Nanobody recognition of a DRBM domain from Rhizoctonia solani

The target comes from a Rhizoctonia solani protein containing a DRBM, or double-stranded RNA-binding motif, and may represent just one domain of it. The binder is a 123-residue nanobody.

Target sequence: MAGAYQFQSPTQYLTYHAQLQEWADRNHVLLEWQLLQTEYVNGVSVHSVCPSIAGNRVTWAVGRGRQMKHAKDASAEVLINTPGALSQALNGRG

Starting nanobody: QVQLVETGGGLVQAGGSLRLSCVASGGISSIFLTGWFRQAPGKERDFVAGIPISDGETYYQDSVKGRFTISRDNAKNTVYLQMNSLKPEDTAVYYCKAYYIDYSRGGYNSSVWGRGTLVTVSS

Predicted starting complex, target first:
Amino acid sequence: MAGAYQFQSPTQYLTYHAQLQEWADRNHVLLEWQLLQTEYVNGVSVHSVCPSIAGNRVTWAVGRGRQMKHAKDASAEVLINTPGALSQALNGRG
Amino acid sequence: QVQLVETGGGLVQAGGSLRLSCVASGGISSIFLTGWFRQAPGKERDFVAGIPISDGETYYQDSVKGRFTISRDNAKNTVYLQMNSLKPEDTAVYYCKAYYIDYSRGGYNSSVWGRGTLVTVSS
Repeated sequence: MAGAYQFQSPTQYLTYHAQLQEWADRNHVLLEWQLLQTEYVNGVSVHSVCPSIAGNRVTWAVGRGRQMKHAKDASAEVLINTPGALSQALNGRG
Repeated sequence: QVQLVETGGGLVQAGGSLRLSCVASGGISSIFLTGWFRQAPGKERDFVAGIPISDGETYYQDSVKGRFTISRDNAKNTVYLQMNSLKPEDTAVYYCKAYYIDYSRGGYNSSVWGRGTLVTVSS
């Protein structure tokens, strides 16, 4: 179902975000990122994002970071490490 | 800091039921996902079930679907795992894990484990 890619422990060359994008590409799935908000924490902006998988937003899979790439990576980590989340998002049942 | 304490483990015969509790304290308002994991002897710690704070969707390992139910009581800051139709293969130390935003360290993603509770299912 959502198994055309083997997720593995990240390295400096292969982040969770990069793996999720590769999974999406191999499965012909549209992966998008939604900016939920930007907050200032101790004078520094911090972005919150969540993914949309095939048009289905996974709002609970929140990632936060000072740069968008870090926020996406934190979100991807939570999503990848919650088995069933990707397949449920693909089916639109949530 | 968020802290988790699991209770409810014990010895039960196959076919029996147990309810595990995971009580959260500390910066609990920033928790967005709580999950149960288990580690059987000689095995890696494996996902069992997860419940997001902000939507009604729950997630289960295939081998426990229909037998286990994750739920939460926000008034008590507690997440439960109701385990029915227990099998000897369910024998493991069960751990609660919370995913949260740690505002004391810049407002980024973090997580914390509980200390675990042993479930033994005898045949």

Numbering runs sequentially along each chain and follows no antibody scheme. The site extends from the target's Trp60 along a strand to Arg66, and across a helical stretch from Ala74 to Gln88. The nanobody's CDR1 and CDR2 loops meet around Trp60, its CDR3 lies along the strand, and its framework residue Phe47 rests on the target's Thr82 and Pro83. All structures and outcomes here are computed predictions, and none has been checked by experiment.

1. The L33V swap shortens a CDR1 leucine that packs against the target's Trp60. The mutant ranks better than the starting nanobody and becomes the best design so far. Val33 still meets Trp60, and the binder's Tyr99 now lies against the target's Glu77 and Val78. The smaller side chain may let neighboring loops settle closer while keeping the contact nonpolar.

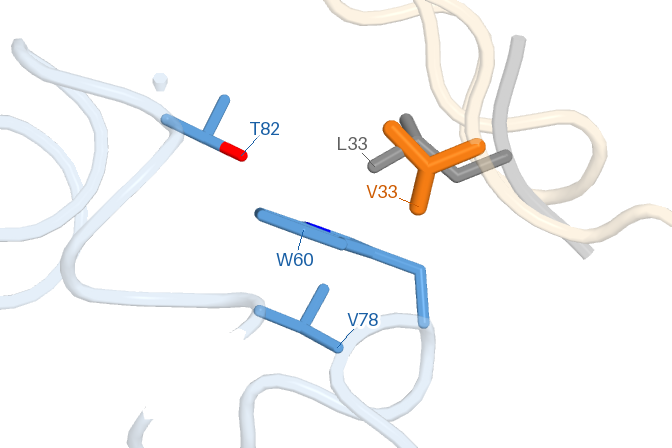
L33V beside Trp60, Val78 and Thr82, with the old side chain in gray, the new one in orange and target residues in blue. Throughout, dashed lines are the polar contacts of just the one model drawn; the discussion ignores those that don't recur across predictions.

2. D55E lengthens an acidic CDR2 residue that only grazes the target's Trp60. The mutant is far less likely to bind, by the model, and is set aside. Glu55 makes no lasting contact with the target, and losing so marginal a touch does not explain so large a drop.

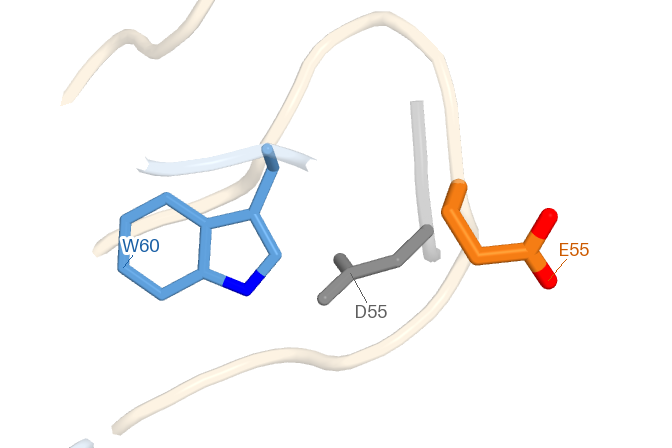
D55E with the target's Trp60.

3. In CDR3, Y108N replaces a ring that lies over the target's Val46, Gly65 and Arg66. This swap is predicted to weaken binding greatly. The model finds no reliable placement for the nanobody. Glycine leaves a flat stretch of strand exposed, which a broad ring can probably cover much better than a short polar amide.

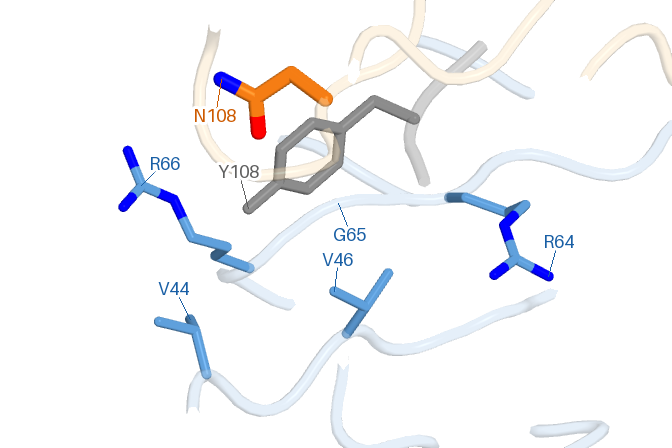
Y108N with the target's Val44, Val46, Arg64, Gly65 and Arg66.

4. Y59L changes a CDR2 tyrosine that hydrogen-bonds to the target's Trp60 and packs against Trp60, Thr82, Gly84, Ala85 and Gln88. The mutant ranks far worse than the best design so far. Leu59 reaches only Trp60 and Gln88, and the hydrogen bond is gone. Elsewhere, the binder's Tyr103 gains contact with the target's Val41 and its Tyr108 hydrogen-bonds to Arg66, but these apparently cannot make up for tyrosine's reach and hydroxyl.

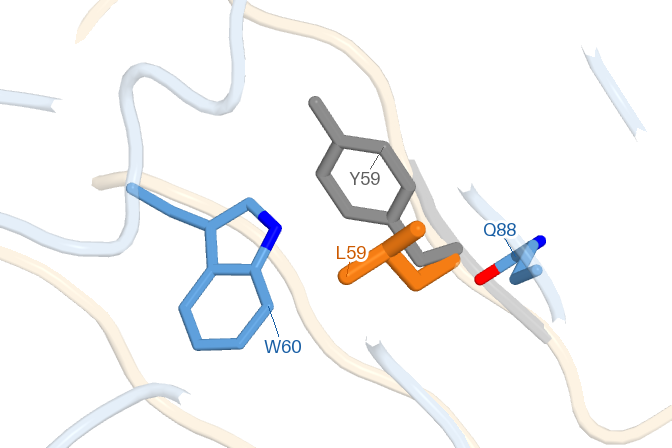
Y59L with the target's Trp60 and Gln88, the old binder superimposed on the new pose.

5. P52E puts an acid in place of a CDR2 proline that rests on the target's Trp60. Predicted binding weakens sharply, and the nanobody's position becomes uncertain. Proline offers the indole a nonpolar ring and also restrains the loop, so a flexible, charged glutamate may fail in both roles.

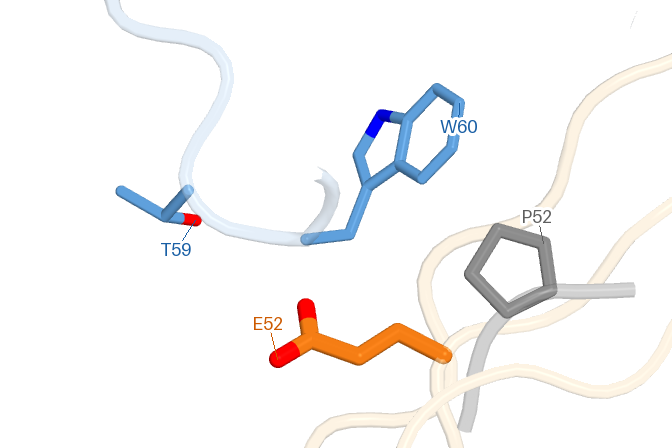
P52E with the target's Thr59 and Trp60.

6. S54F/E57D/T58N alters the edge of CDR2, where Ser54 brushes the target's Trp60, and Glu57 and Thr58 lightly touch its Gln88. By the model, this mutant is much less likely to bind. No dependable complex emerges. The bulky phenylalanine could crowd the site or the loop could change shape, but the swaps cannot be judged separately.

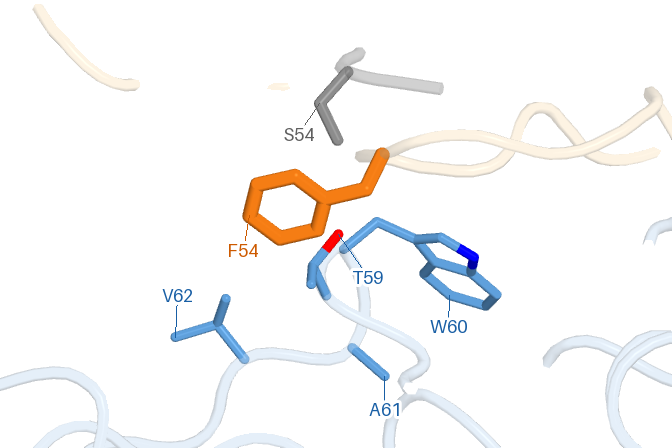
S54F with the target's Thr59, Trp60, Ala61 and Val62, the mutant superimposed on the earlier design's pose.

7. N109D changes amide to acid at a CDR3 residue that hydrogen-bonds to the target's backbone at Val62 and Arg64 and packs against Ala74. The mutant ranks far worse, with no well-defined binding mode. Aspartate has nearly the same shape, but its side chain cannot donate a hydrogen bond. It would probably leave a negative charge facing a backbone carbonyl.

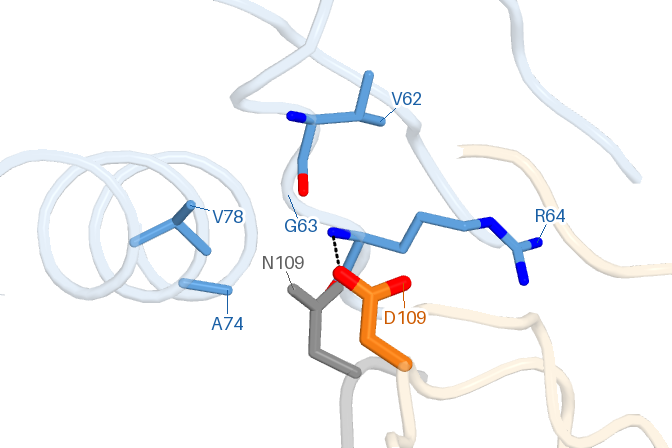
N109D with the target's Val62, Gly63, Arg64, Ala74 and Val78.

8. F32R/Y103G/Y108H replaces aromatic residues in CDR1 and CDR3. Phe32 packs on the target's Val78, Tyr103 skims Glu39 and Arg64, and Tyr108 covers Val46, Gly65 and Arg66. The combination is predicted to weaken binding severely, and the model cannot place the nanobody with confidence. Lost nonpolar surface and a looser CDR3 are both plausible causes, though no swap is isolated.

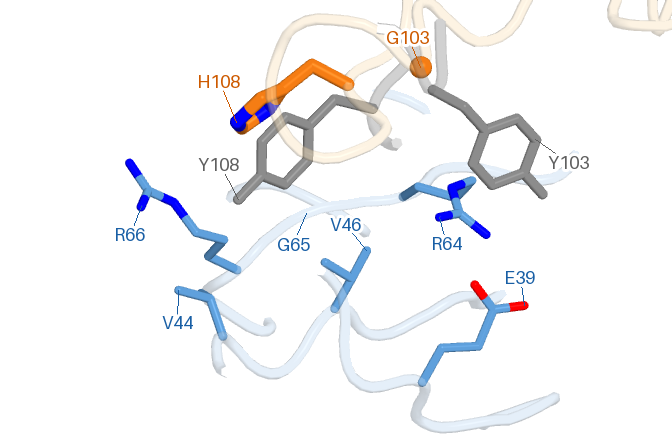
Y108H and Y103G with the target's Glu39, Val44, Val46, Arg64, Gly65 and Arg66.

9. V33T/Y59H/N109M involves every CDR. Val33 and Tyr59 both contact the target's Trp60, Tyr59 also spans Thr82, Gly84, Ala85 and Gln88, and Asn109 bonds to the strand backbone. The mutant falls far below the best design so far in rank, and its pose is unresolved. Threonine adds polarity, histidine has less reach than tyrosine, and methionine lacks the amide. Any of these could contribute.

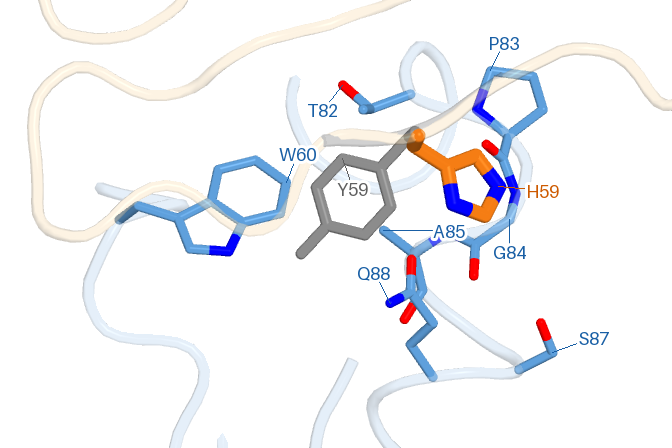
Y59H with the target's Trp60, Thr82, Pro83, Gly84, Ala85, Ser87 and Gln88, the mutant superimposed on the earlier design's pose.

10. F32I/Y108F exchanges the ring on the target's Val78 for a branched side chain, and removes the hydroxyl from the ring over Val46, Gly65 and Arg66. The model finds this mutant more likely to bind, so both swaps join L33V in the best design so far. Ile32 and Phe108 keep their predecessors' partners, and the binder's Tyr99 gains contact with the target's Asn81. Nonpolar packing seems sufficient at both positions, although the gain cannot be assigned to either swap.

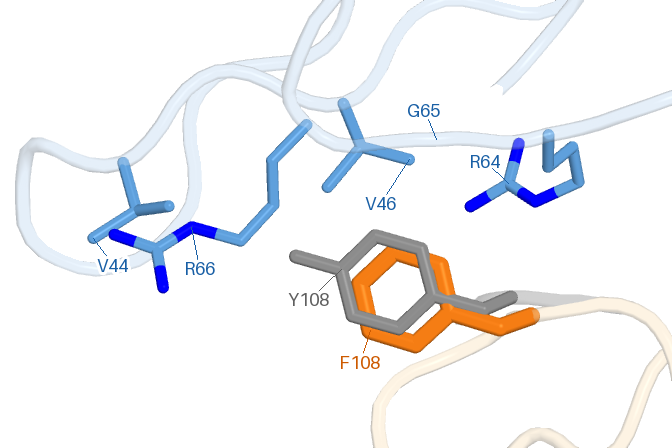
Y108F with the target's Val44, Val46, Arg64, Gly65 and Arg66.

11. I32S/S54T/Y99D changes Ile32, which meets the target's Val78, and Ser54, at the fringe of Trp60. It also replaces Tyr99 in CDR3, which packs on Glu77, Val78 and Asn81 and hydrogen-bonds to Asn81. The mutant ranks much worse and has no trustworthy pose. Small polar residues would leave Val78 poorly covered, and Asp99 might repel Glu77, but their separate effects are unknown.

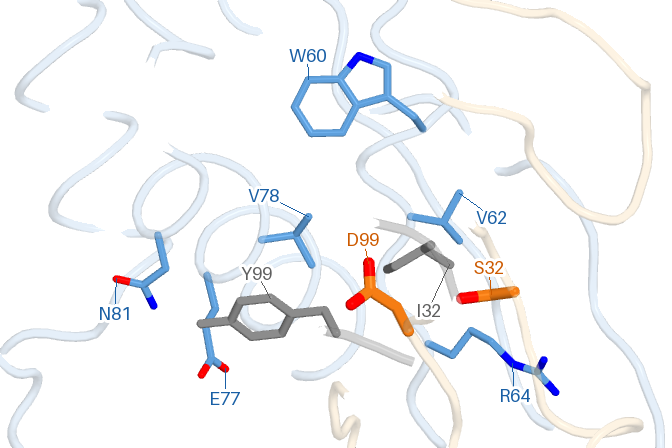
Y99D and I32S with the target's Trp60, Val62, Arg64, Glu77, Val78 and Asn81.

12. G107D/F108K places charges in CDR3, where Gly107 makes a backbone hydrogen bond to the target's Arg64 and Phe108 lies over Val46, Gly65 and Arg66. A large loss of binding is predicted, and the model settles on no clear arrangement. A side chain at 107 may distort the backbone, while Lys108 gives up the flat ring and brings positive charge near the target's arginines. Either might be enough.

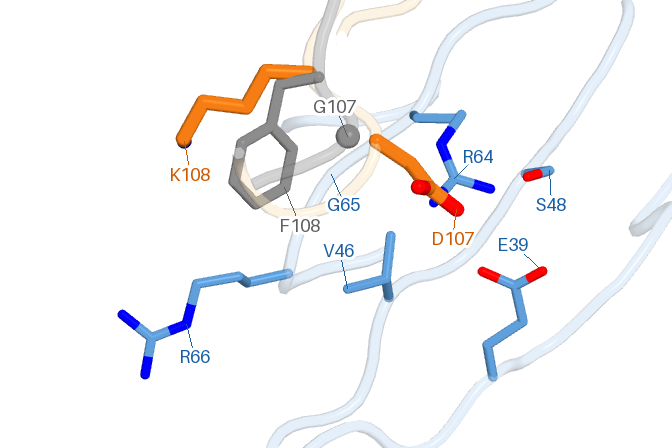
G107D and F108K with the target's Glu39, Val46, Ser48, Arg64, Gly65 and Arg66, the mutant superimposed on the earlier design's pose.

13. V33E introduces an acid where valine packs against the target's Trp60. The mutant is far less likely to bind, by the model, and its docking is uncertain. Leucine and valine both fit here, which suggests a nonpolar niche where a carboxylate would lose water without finding an adequate partner.

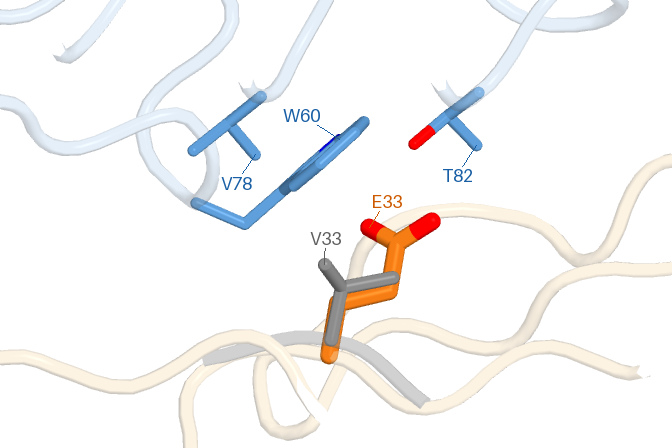
V33E with the target's Trp60, Val78 and Thr82, the mutant superimposed on the earlier design's pose.

14. D55E/E57T changes CDR2 residues that lightly touch the target's Trp60 and Gln88, respectively. The mutant ranks about level with the best design so far and is not adopted. Glu55 now packs against Trp60 and hydrogen-bonds to it, while Thr57 stays marginal to Gln88. The new contacts bring no net gain, yet the heavy penalty seen with D55E alone is absent, so its effect seems to depend on the surrounding sequence.

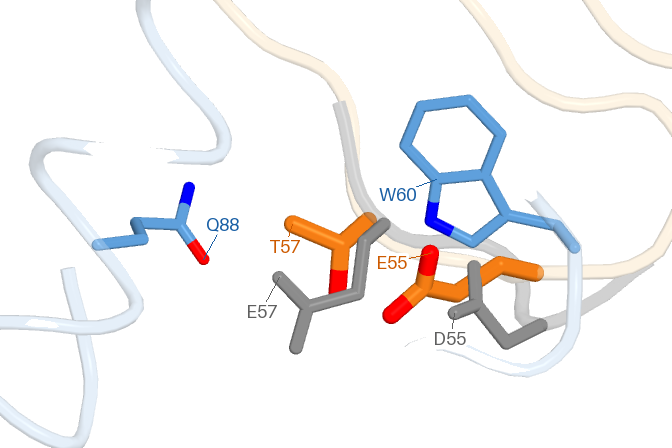
D55E and E57T with the target's Trp60 and Gln88.

15. D55F/G107S puts a ring at the position grazing the target's Trp60 and adds a side chain to the glycine whose backbone bonds to Arg64. The pair is predicted to weaken binding greatly, leaving no convincing complex. Both mutants that replace Gly107 fare badly, consistent with a need for glycine's small size or backbone freedom, but each carries another swap that could be responsible.

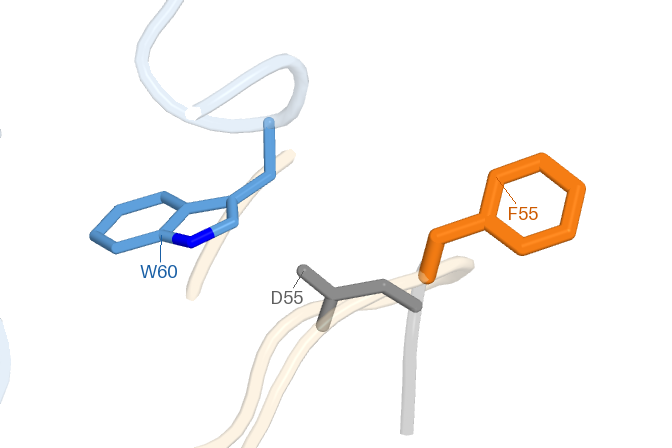
D55F with the target's Trp60, the mutant superimposed on the earlier design's pose.

16. Y99K replaces the tyrosine that packs on the target's Glu77, Val78 and Asn81 and hydrogen-bonds to Asn81. This mutant ranks far worse. Lys99 forms a salt bridge with Glu77 and still touches Val78 and Asn81, but the hydrogen bond to Asn81 is lost. An ion pair costs desolvation, and a flexible chain probably fits this helix face less well than a ring.

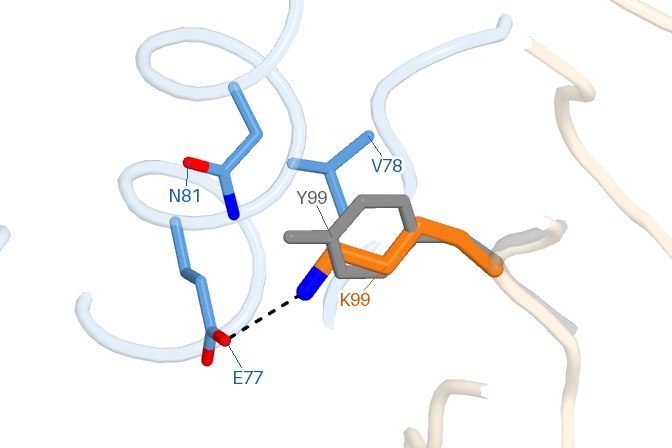
Y99K with the target's Glu77, Val78 and Asn81.

17. D55E/Y99H/S110A changes Asp55 at the edge of the target's Trp60, Tyr99 on Glu77, Val78 and Asn81, and Ser110, a CDR3 residue with no persistent target contact. The combination is predicted to strengthen binding and is carried forward. His99 packs on Val78 and Asn81, while neither Glu55 nor Ala110 holds a contact. The binder's Lys97 now hydrogen-bonds to Asn81, and its Glu57 to Trp60. The smaller ring may make room for Lys97, but no single swap can take the credit.

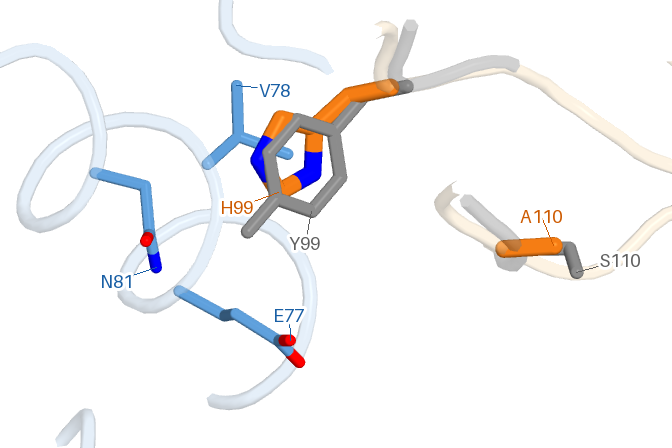
Y99H and S110A with the target's Glu77, Val78 and Asn81.

The best design overall is this last mutant, which carries F32I/L33V/D55E/Y99H/Y108F/S110A relative to the start. It ranks far better than the starting nanobody, and its interface is predicted with confidence.

Final nanobody: QVQLVETGGGLVQAGGSLRLSCVASGGISSIIVTGWFRQAPGKERDFVAGIPISEGETYYQDSVKGRFTISRDNAKNTVYLQMNSLKPEDTAVYYCKAHYIDYSRGGFNASVWGRGTLVTVSS

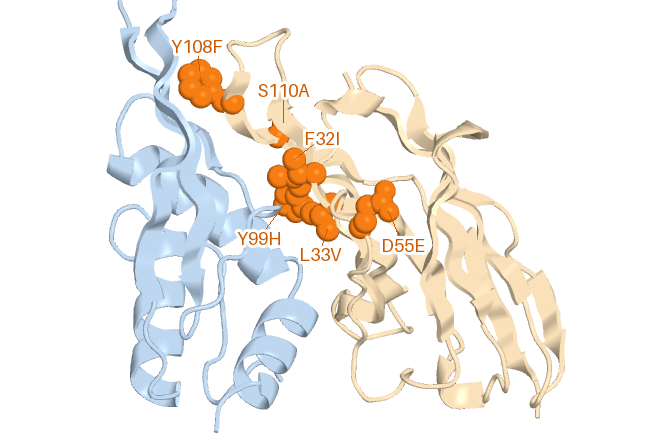
The final complex, with the target in pale blue, the binder in pale orange and side chains that differ from the start as orange spheres.

The predictions favor a binder that surrounds the target's Trp60 with compact nonpolar residues, Val33 and Pro52, and with Tyr59, which both hydrogen-bonds to it and reaches the neighboring helix. Glu57 adds a hydrogen bond at the rim, and Phe47 rests on the target's Thr82 and Pro83 throughout the path from start to final design. The target's Val78 and Asn81 suit a hydrophobic side chain at binder position 32 and a ring at 99, with Lys97 as a polar partner for Asn81.

Along the target's strand, the model favors an aromatic ring at binder position 108 over Gly65, with no need for a hydroxyl, and the amide of Asn109 against the backbone of Val62 and Arg64. Ile101 packs on Arg64, and Gly107, which bonds to it through the backbone, is best retained, though it is never changed alone. The predictions argue against acids at 33, 52 or 109, a small polar residue at 108, leucine at 59, and trading the ring at 99 for a salt bridge. Position 55 gives mixed results, so a swap there is best judged in the full sequence that will carry it.